Student: An arginine sits on a helix of my target, an ADF-H domain-containing protein from Nocardia. How does this nanobody meet it?

Target: MHLSLDSAHGELDDFLADRVPNRYVRLRLRDEHTISPMDDGVAASFDDLLDDLPEAEACWVLVHFGYADSDGDRIIEPVILSWAPPAMRGSAGAQLVLGARDIALRLTEPVPQILLTRRMSHQDVAQFLRSRH

Starting nanobody: EVQLVESGGGLVQPGGSLRLSCTASGMKGEVILMGWYRQAPGNQRELAATIEDSGDTLYADSVKGRFTISRDKNTVYLQMNSLKPEDTAVYYCHLVTLKGGLELNDYWGQGTQVTVSS

Folding the sequences together gives this model.
């Protein structure tokens, strides 16, 4: 553990309890030691959620990602998206990567962690998740 | 299979020094971060130091000025100076990879004991 999630426990608990497609929590680094919520809700679409990513600020998005697997079965799966906007090109900062780990440890189940350095579509993420089989 | 081979732990007196090393092999993907965590008895595993592929470093406040992290390719080193009894812990090598430009995965060593005692 490196960063405090004390200000986000309620939002994380609500997220885990409400497993509907596009339910999300957006988190940011408040200071050198603290992760705090930006907002939460249910997005109209995954692509709309990604359109709202900050252009000049790194953040994390937890989302219940809905897709059809390779057999055609409907899956809803929590995912941690670590957003490193193009303005931060070169490397994901250690805080972003380690913060994703601290968030994952707080979530009482294994959750895929995806690094976004550019916008990805719903289909791109779905194809990645299918390939993990 | 990802393998992390740690060395350099041991018993040392207060004020002494140790150097830890860890070599990573078998990765699928780019190594983007290597570092060291530590776990004292009764505590959670906590960050001690990490180094990015860029060379940028991050240290826990409790070790700043005493510990130095460095990296040569897939080997990470932790130079620990001015050791205190509070530094007694199992030290774990930590590796983060980026597979296919998208997926972050992390890996842990088996841990090496560092004991600072008179």
């Amino acid at each position: 553990m490196h960063l405090s999630l004390d200000s986000a426990h309620g939002e994380l608990d609500d997220f885990l309890a409400d497993r509907v497609p596009n339910r999300y929590v957006r988190l940011r680094l408040r200071d050198e030691h603290t992760i705090s919520p930006m907002d939460d809700g249910v997005a109209a679409s995954f692509d709309d959620l990604l359109d709202d990513l900050p252009e000049a600020e790194a953040c994390w998005v937890l989302v219940h990602f809905g897709y059809a697997d390779s057999d055609g079965d409907r899956i809803i799966e929590p995912v941690i998206l670590s957003w490193a906007p193009p303005a931060m090109r070169g490397s994901a900062g250690a805080q972003l990567v380690l913060g994703a780990r601290d968030i994952a440890l707080r979530l009482t189940e294994p959750v895929p962690q995806i690094l976004l350095t550019r916008r990805m579509s719903h289909q791109d993420v779905a194809q990645f998740l299918r390939s993990r089989h | 299979e990802v393998q992390l081979v740690e060395s350099g732990g041991g018993l040392v007196q207060p004020g002494g020094s140790l150097r830890l090393s860890c070599t990573a092999s078998g990765m699928k993907g780019e190594v983007i971060l290597m570092g060291w965590y530590r776990q004292a008895p009764g505590n959670q595993r906590e960050l001690a130091a990490t180094i990015e592929d860029s060379g940028d470093t991050l240290y826990a406040d409790s070790v700043k000025g005493r510990f130095t992290i460095s990296r040569d390719k897939n080997t990470v080193y932790l130079q620990m100076n001015s050791l205190k009894p509070e530094d007694t812990a199992v030290y774990y090598c930590h590796l983060v990879t980026l597979k296919g430009g998208l997926e972050l995965n992390d890996y842990w060593g088996q841990g090496t004991q560092v004991t600072v005692s008179s």

Tutor: Numbering each chain sequentially, that is target R101, which forms a salt bridge with binder D106 and touches binder W108. Nonpolar binder side chains cover nearby target A94, V97 and L98, while CDR3 pairs its backbone with the target strand at Q113 and L115. All structures and effects here come from comparing predictions, not from measurements.

Student: Call the best design so far the template. Does E52V+D106Q leave it binding better or worse?

Tutor: Far worse, by prediction, with no reliable pose. In CDR2, E52 lay against target G93 and A94, hydrogen-bonding to the A94 backbone. Valine cannot make that bond, and glutamine lacks the charge to pair with target R101. Either loss could matter.

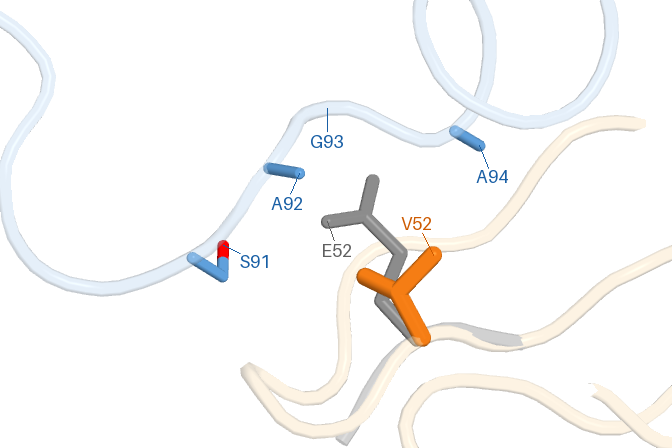
E52V overlaid on the template's pose near target G93 and A94, with the old side chain gray, the new one orange and target residues blue. Throughout, dashed lines are the polar contacts of just the one model drawn; a bond that most other predictions lack is treated as absent in the text.

Student: Is L102I+D106S worth pursuing?

Tutor: No, predicted binding falls sharply and the pose is uncertain. Binder L102 rested on target M120 and F128. Isoleucine branches closer to the backbone and may fit differently, while serine gives up the salt bridge.

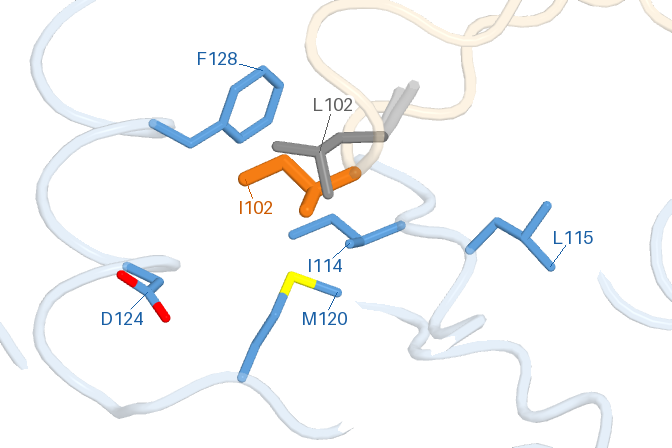
L102I beside target L115, M120 and F128.

Student: Explain what E52N+L98W+L102Y+E103H does.

Tutor: It badly impairs predicted binding, leaving no trustworthy pose. Binder L98 touched target L115, and binder E103 paired with target R132. Two large aromatics replace CDR3 leucines while two acids disappear, so crowding and lost charge are both plausible.

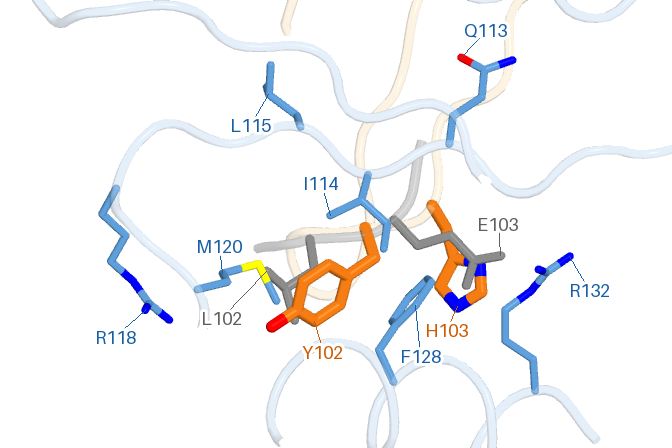
L102Y and E103H near target L115, M120, F128 and R132.

Student: Does S54Y+E103Q disrupt association?

Tutor: Yes, severely in the prediction, and no pose is convincing. CDR2's S54 had no stable contact, whereas E103 touched target F128 and paired with R132. Glutamine keeps the shape without the charge, which may be the cost, though the added tyrosine could also interfere.

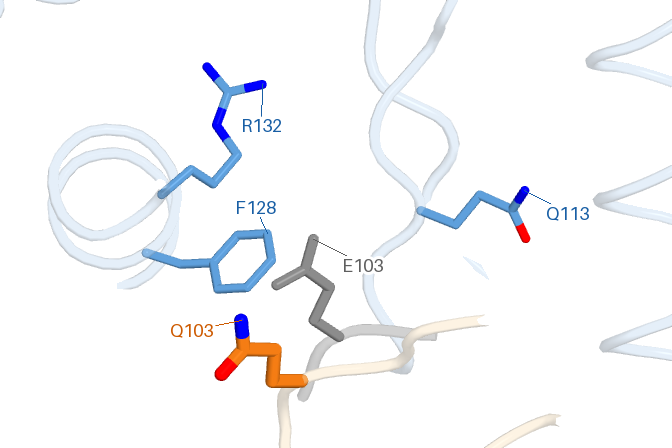
E103Q beside target F128 and R132.

Student: How does binding shift, if at all, with E52D+L58Y+G101R+D106T?

Tutor: Steeply downward, as modelled, without a dependable pose. Aspartate shortens the reach of 52, and tyrosine enlarges a leucine that touched target H2. Arginine replaces a glycine grazing target L115, and threonine removes the charge facing target R101. I cannot separate these effects.

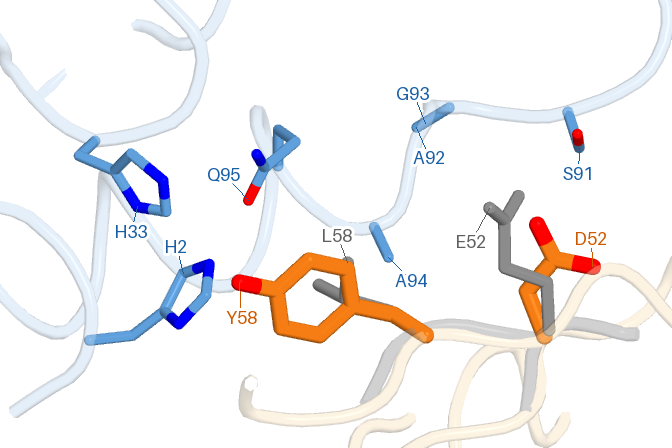
E52D and L58Y overlaid on the template's pose near target H2, G93, A94 and Q95.

Student: Better or worse with I32P+E52R+G101I+L104Y?

Tutor: Much worse, the prediction says, with the placement unresolved. CDR1's I32 touched target V97, while binder L104 lay on target L115 and bonded backbone to backbone with Q113. Proline and the loss of glycine restrict the loops, tyrosine adds bulk, and arginine reverses the charge at 52. Any could contribute.

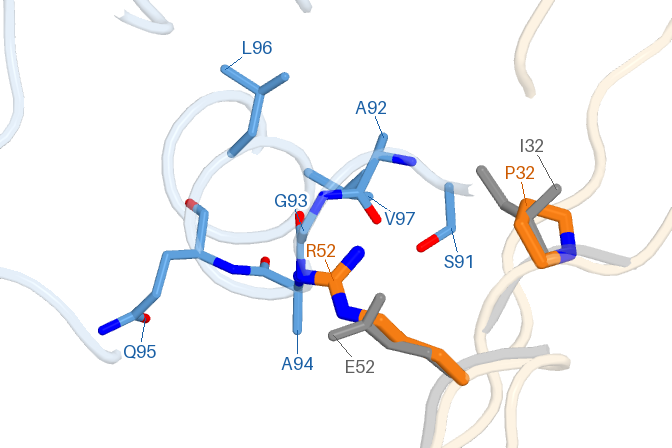
E52R and I32P overlaid on the template's pose near target G93, A94 and V97.

Student: Does E52F+E103M merit pursuing?

Tutor: No, expected binding drops greatly and no credible pose emerges. Both replacements trade acids for nonpolar side chains, which can supply neither E52's hydrogen bond to target A94 nor E103's salt bridge to target R132.

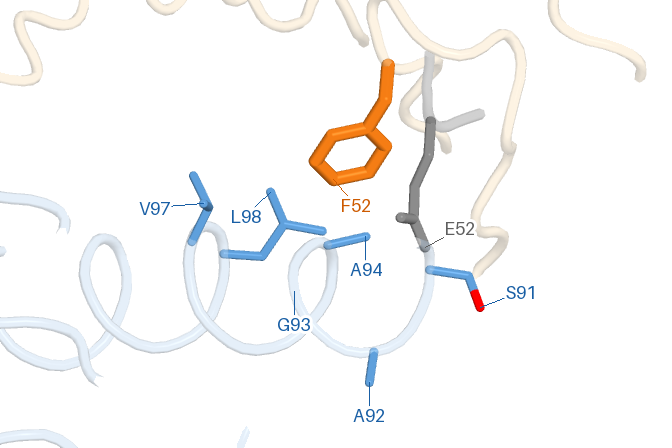
E52F near target G93, A94, V97 and L98.

Student: What does I32V do?

Tutor: It enhances predicted binding and becomes the template. Valine is one carbon smaller and only brushes target V97, against which isoleucine packed. A lighter contact does not itself explain the gain.

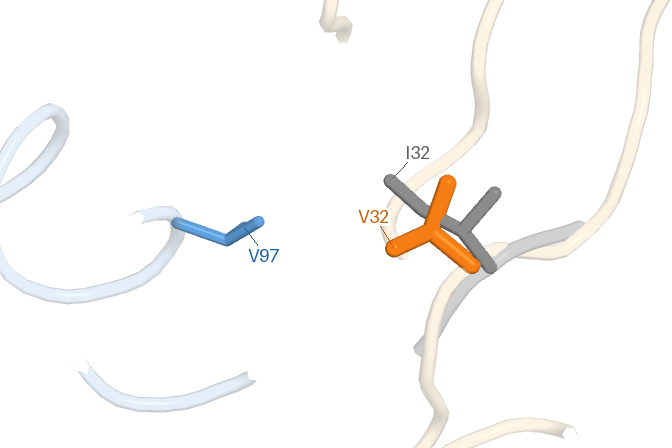
I32V beside target V97.

Student: Does D106E disrupt association?

Tutor: Yes, predicted association is far weaker, with no reliable pose. D106 formed the salt bridge to target R101. Glutamate preserves the charge but adds a carbon, so in this template the geometry probably matters too.

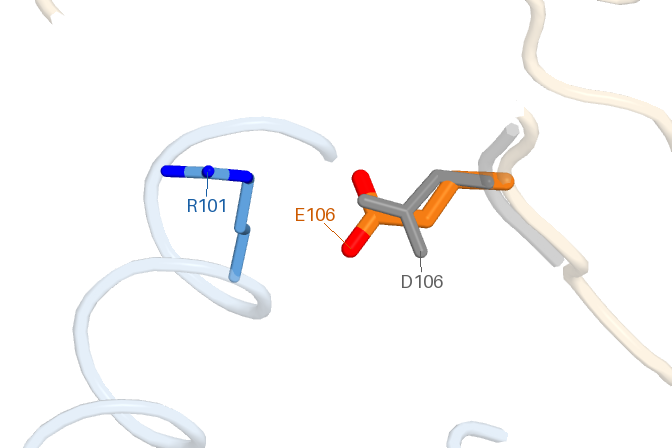
D106E beside target R101.

Student: Which way does G29F+D56A shift binding?

Tutor: Upward in the prediction, and both replacements are carried forward. Neither position, in CDR1 and CDR2 respectively, holds a steady target contact before or after. Elsewhere, binder R45 gains a backbone bond to target M1, L47 moves from M1 to H2, and L58 also meets H2. The effect may be indirect.

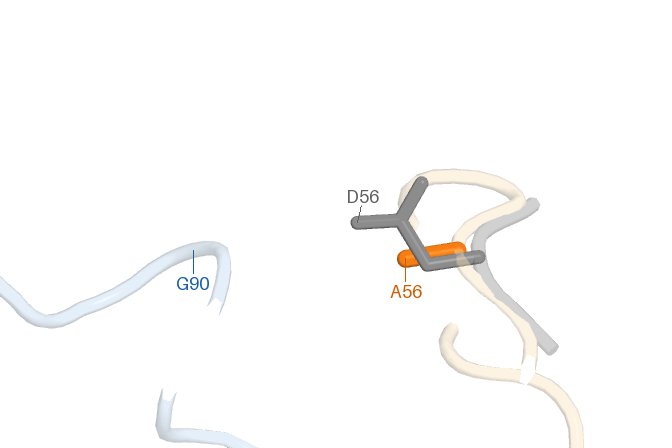
D56A near target G90.

Student: Is E52M+A56D+K99Y+D106E better or worse?

Tutor: Better, by prediction, so this mutant is the new template. M52 still covers target G93 and A94, without the hydrogen bond. The restored D56 grazes target G90. In CDR3, Y99 packs against target F128, where lysine had no lasting contact, and E106 both touches and pairs with target R101. Binder T50 also gains contact with target L98, though binder L33 loses A94.

The new aromatic contact may help, but no replacement can take sole credit. D106E was unfavorable alone, so its effect apparently depends on the surrounding sequence.

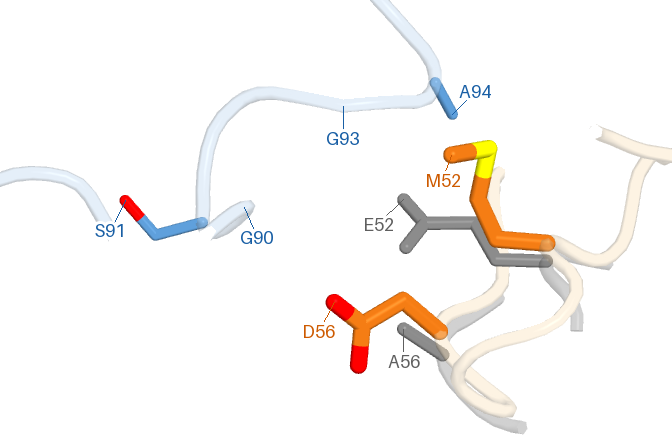
E52M and A56D near target G90, G93 and A94.

Student: Should I pursue D56H+L102Y?

Tutor: No, it is predicted to bind much worse. H56 merely skims target G90 and S91. Y102 keeps the backbone bond to target L115 and the packing on M120 and F128, even adding a hydrogen bond to R118. But it loses target I114, as does binder E103. Perhaps the ring fits this nonpolar patch less well than leucine.

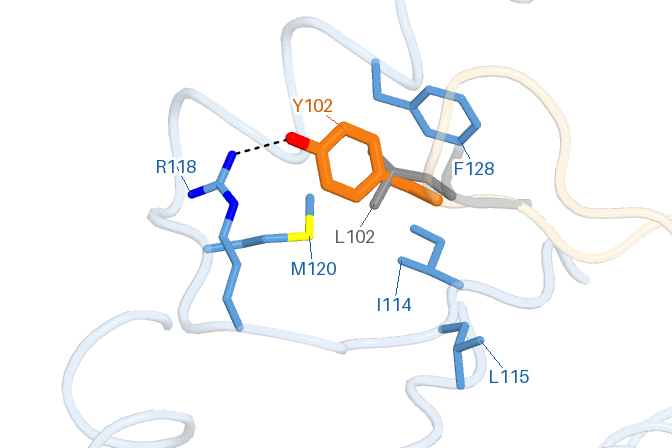
L102Y among target I114, L115, R118, M120 and F128.

Student: Explain the effect of T50K+G100R+L104F+E106N.

Tutor: It greatly impairs modelled binding, and the nanobody adopts a different pose. K50 leaves target L98 for a salt bridge with D18, and R100 loses glycine's light touch on target F128. F104 leaves target V97, Q113 and L115 for P21, N22 and G66. N106 gives up target R101 for P21 and residues 42 to 44. Putting charge against a leucine while removing it opposite an arginine may disfavor the original site.

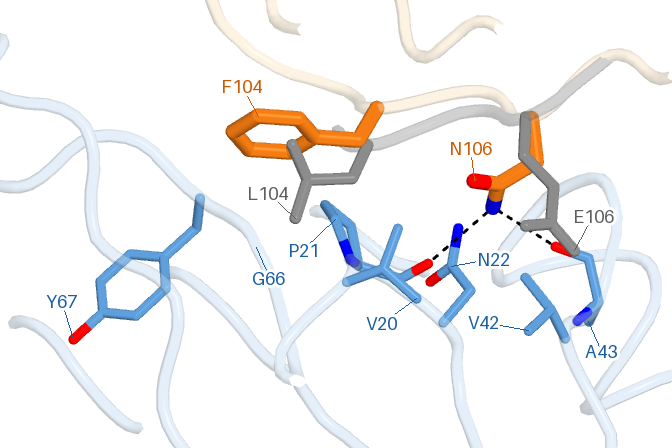
L104F and E106N near target P21, N22, V42 and A43, with the template laid onto the mutant's pose.

Student: Does L58S disrupt association?

Tutor: Yes, the predicted loss is large. CDR2's L58 spanned target H2, A94 and Q95, whereas small, polar serine holds none of them. Binder L47 and T50 also lose target L98, suggesting that this leucine supports the neighboring packing.

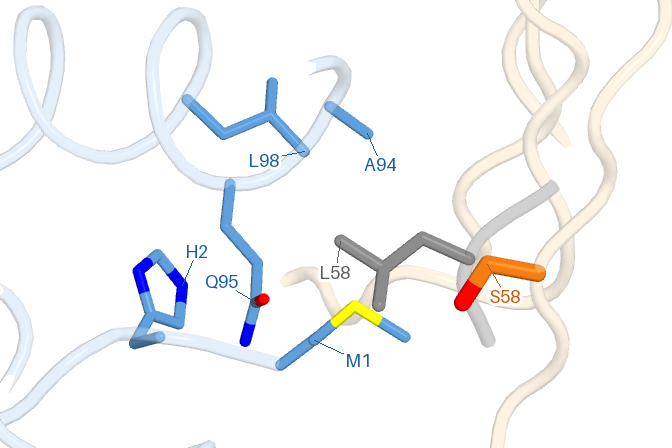
L58S near target H2, A94, Q95 and L98.

Student: How does V96I+T97D+Y99G+N105I shift binding?

Tutor: Far downward, as computed. I96 packs more fully on target V97, and binder positions 97 and 105 still lack stable contacts. G99 hardly reaches target F128, which tyrosine covered. Binder T50 loses target L98 and E103 loses I114, although M52 and D56 gain contacts on the helix. Losing the ring is a plausible cause, but it is not isolated.

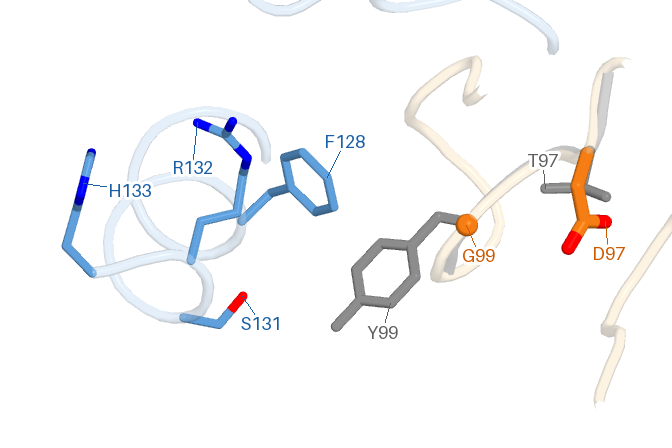
Y99G and T97D near target F128, S131 and R132.

Student: Does T50I+L102V leave binding better or worse?

Tutor: Far worse in the prediction. I50 still touches target L98, but binder L33 and L47 lose that residue, and L58 loses target A94. V102 retains target L115, M120 and F128 but no longer reaches I114. Extra bulk at 50 may displace its neighbors, while valine may be too short.

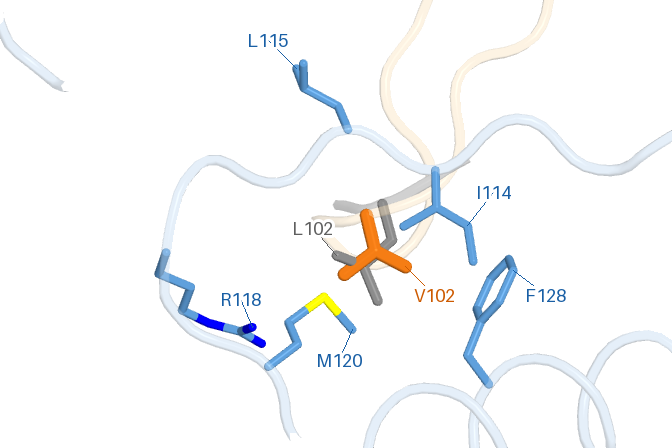
L102V among target I114, L115, M120 and F128.

Student: Which design comes out best overall?

Tutor: The one carrying G29F+I32V+E52M+K99Y+D106E. It has a confidently modelled interface and is predicted to bind far better than the start.

Final nanobody: EVQLVESGGGLVQPGGSLRLSCTASGMKFEVVLMGWYRQAPGNQRELAATIMDSGDTLYADSVKGRFTISRDKNTVYLQMNSLKPEDTAVYYCHLVTLYGGLELNEYWGQGTQVTVSS

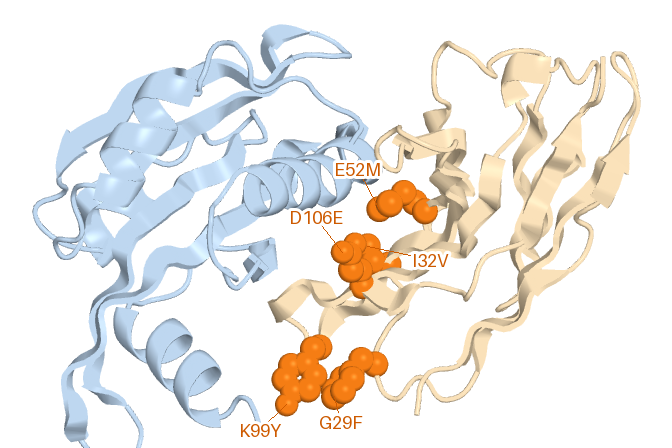
The final complex, with the target pale blue, the binder pale orange and side chains that differ from the start as orange spheres.

Student: So what does this target want from a binder?

Tutor: The predictions favor nonpolar cover over the target helix around A94, V97 and L98, from binder L33, L47, M52 and L58, with a modest threonine at 50. L58 has the most direct evidence. In CDR3, they favor leucines at 102 and 104, pairing their backbones with target L115 and Q113 while their side chains cover I114, L115, M120 and F128. Binder L98 adds cover on target L115, and Y99 a ring against F128. Acids at binder 103 and 106 meet target R132 and R101, with the preferred length at 106 depending on context.

They disfavor cutting 58 down to serine. Mutants that neutralize either acid, replace either strand-pairing leucine, enlarge 50 or strip the ring from 99 also fare poorly, though each of those changes came with other replacements.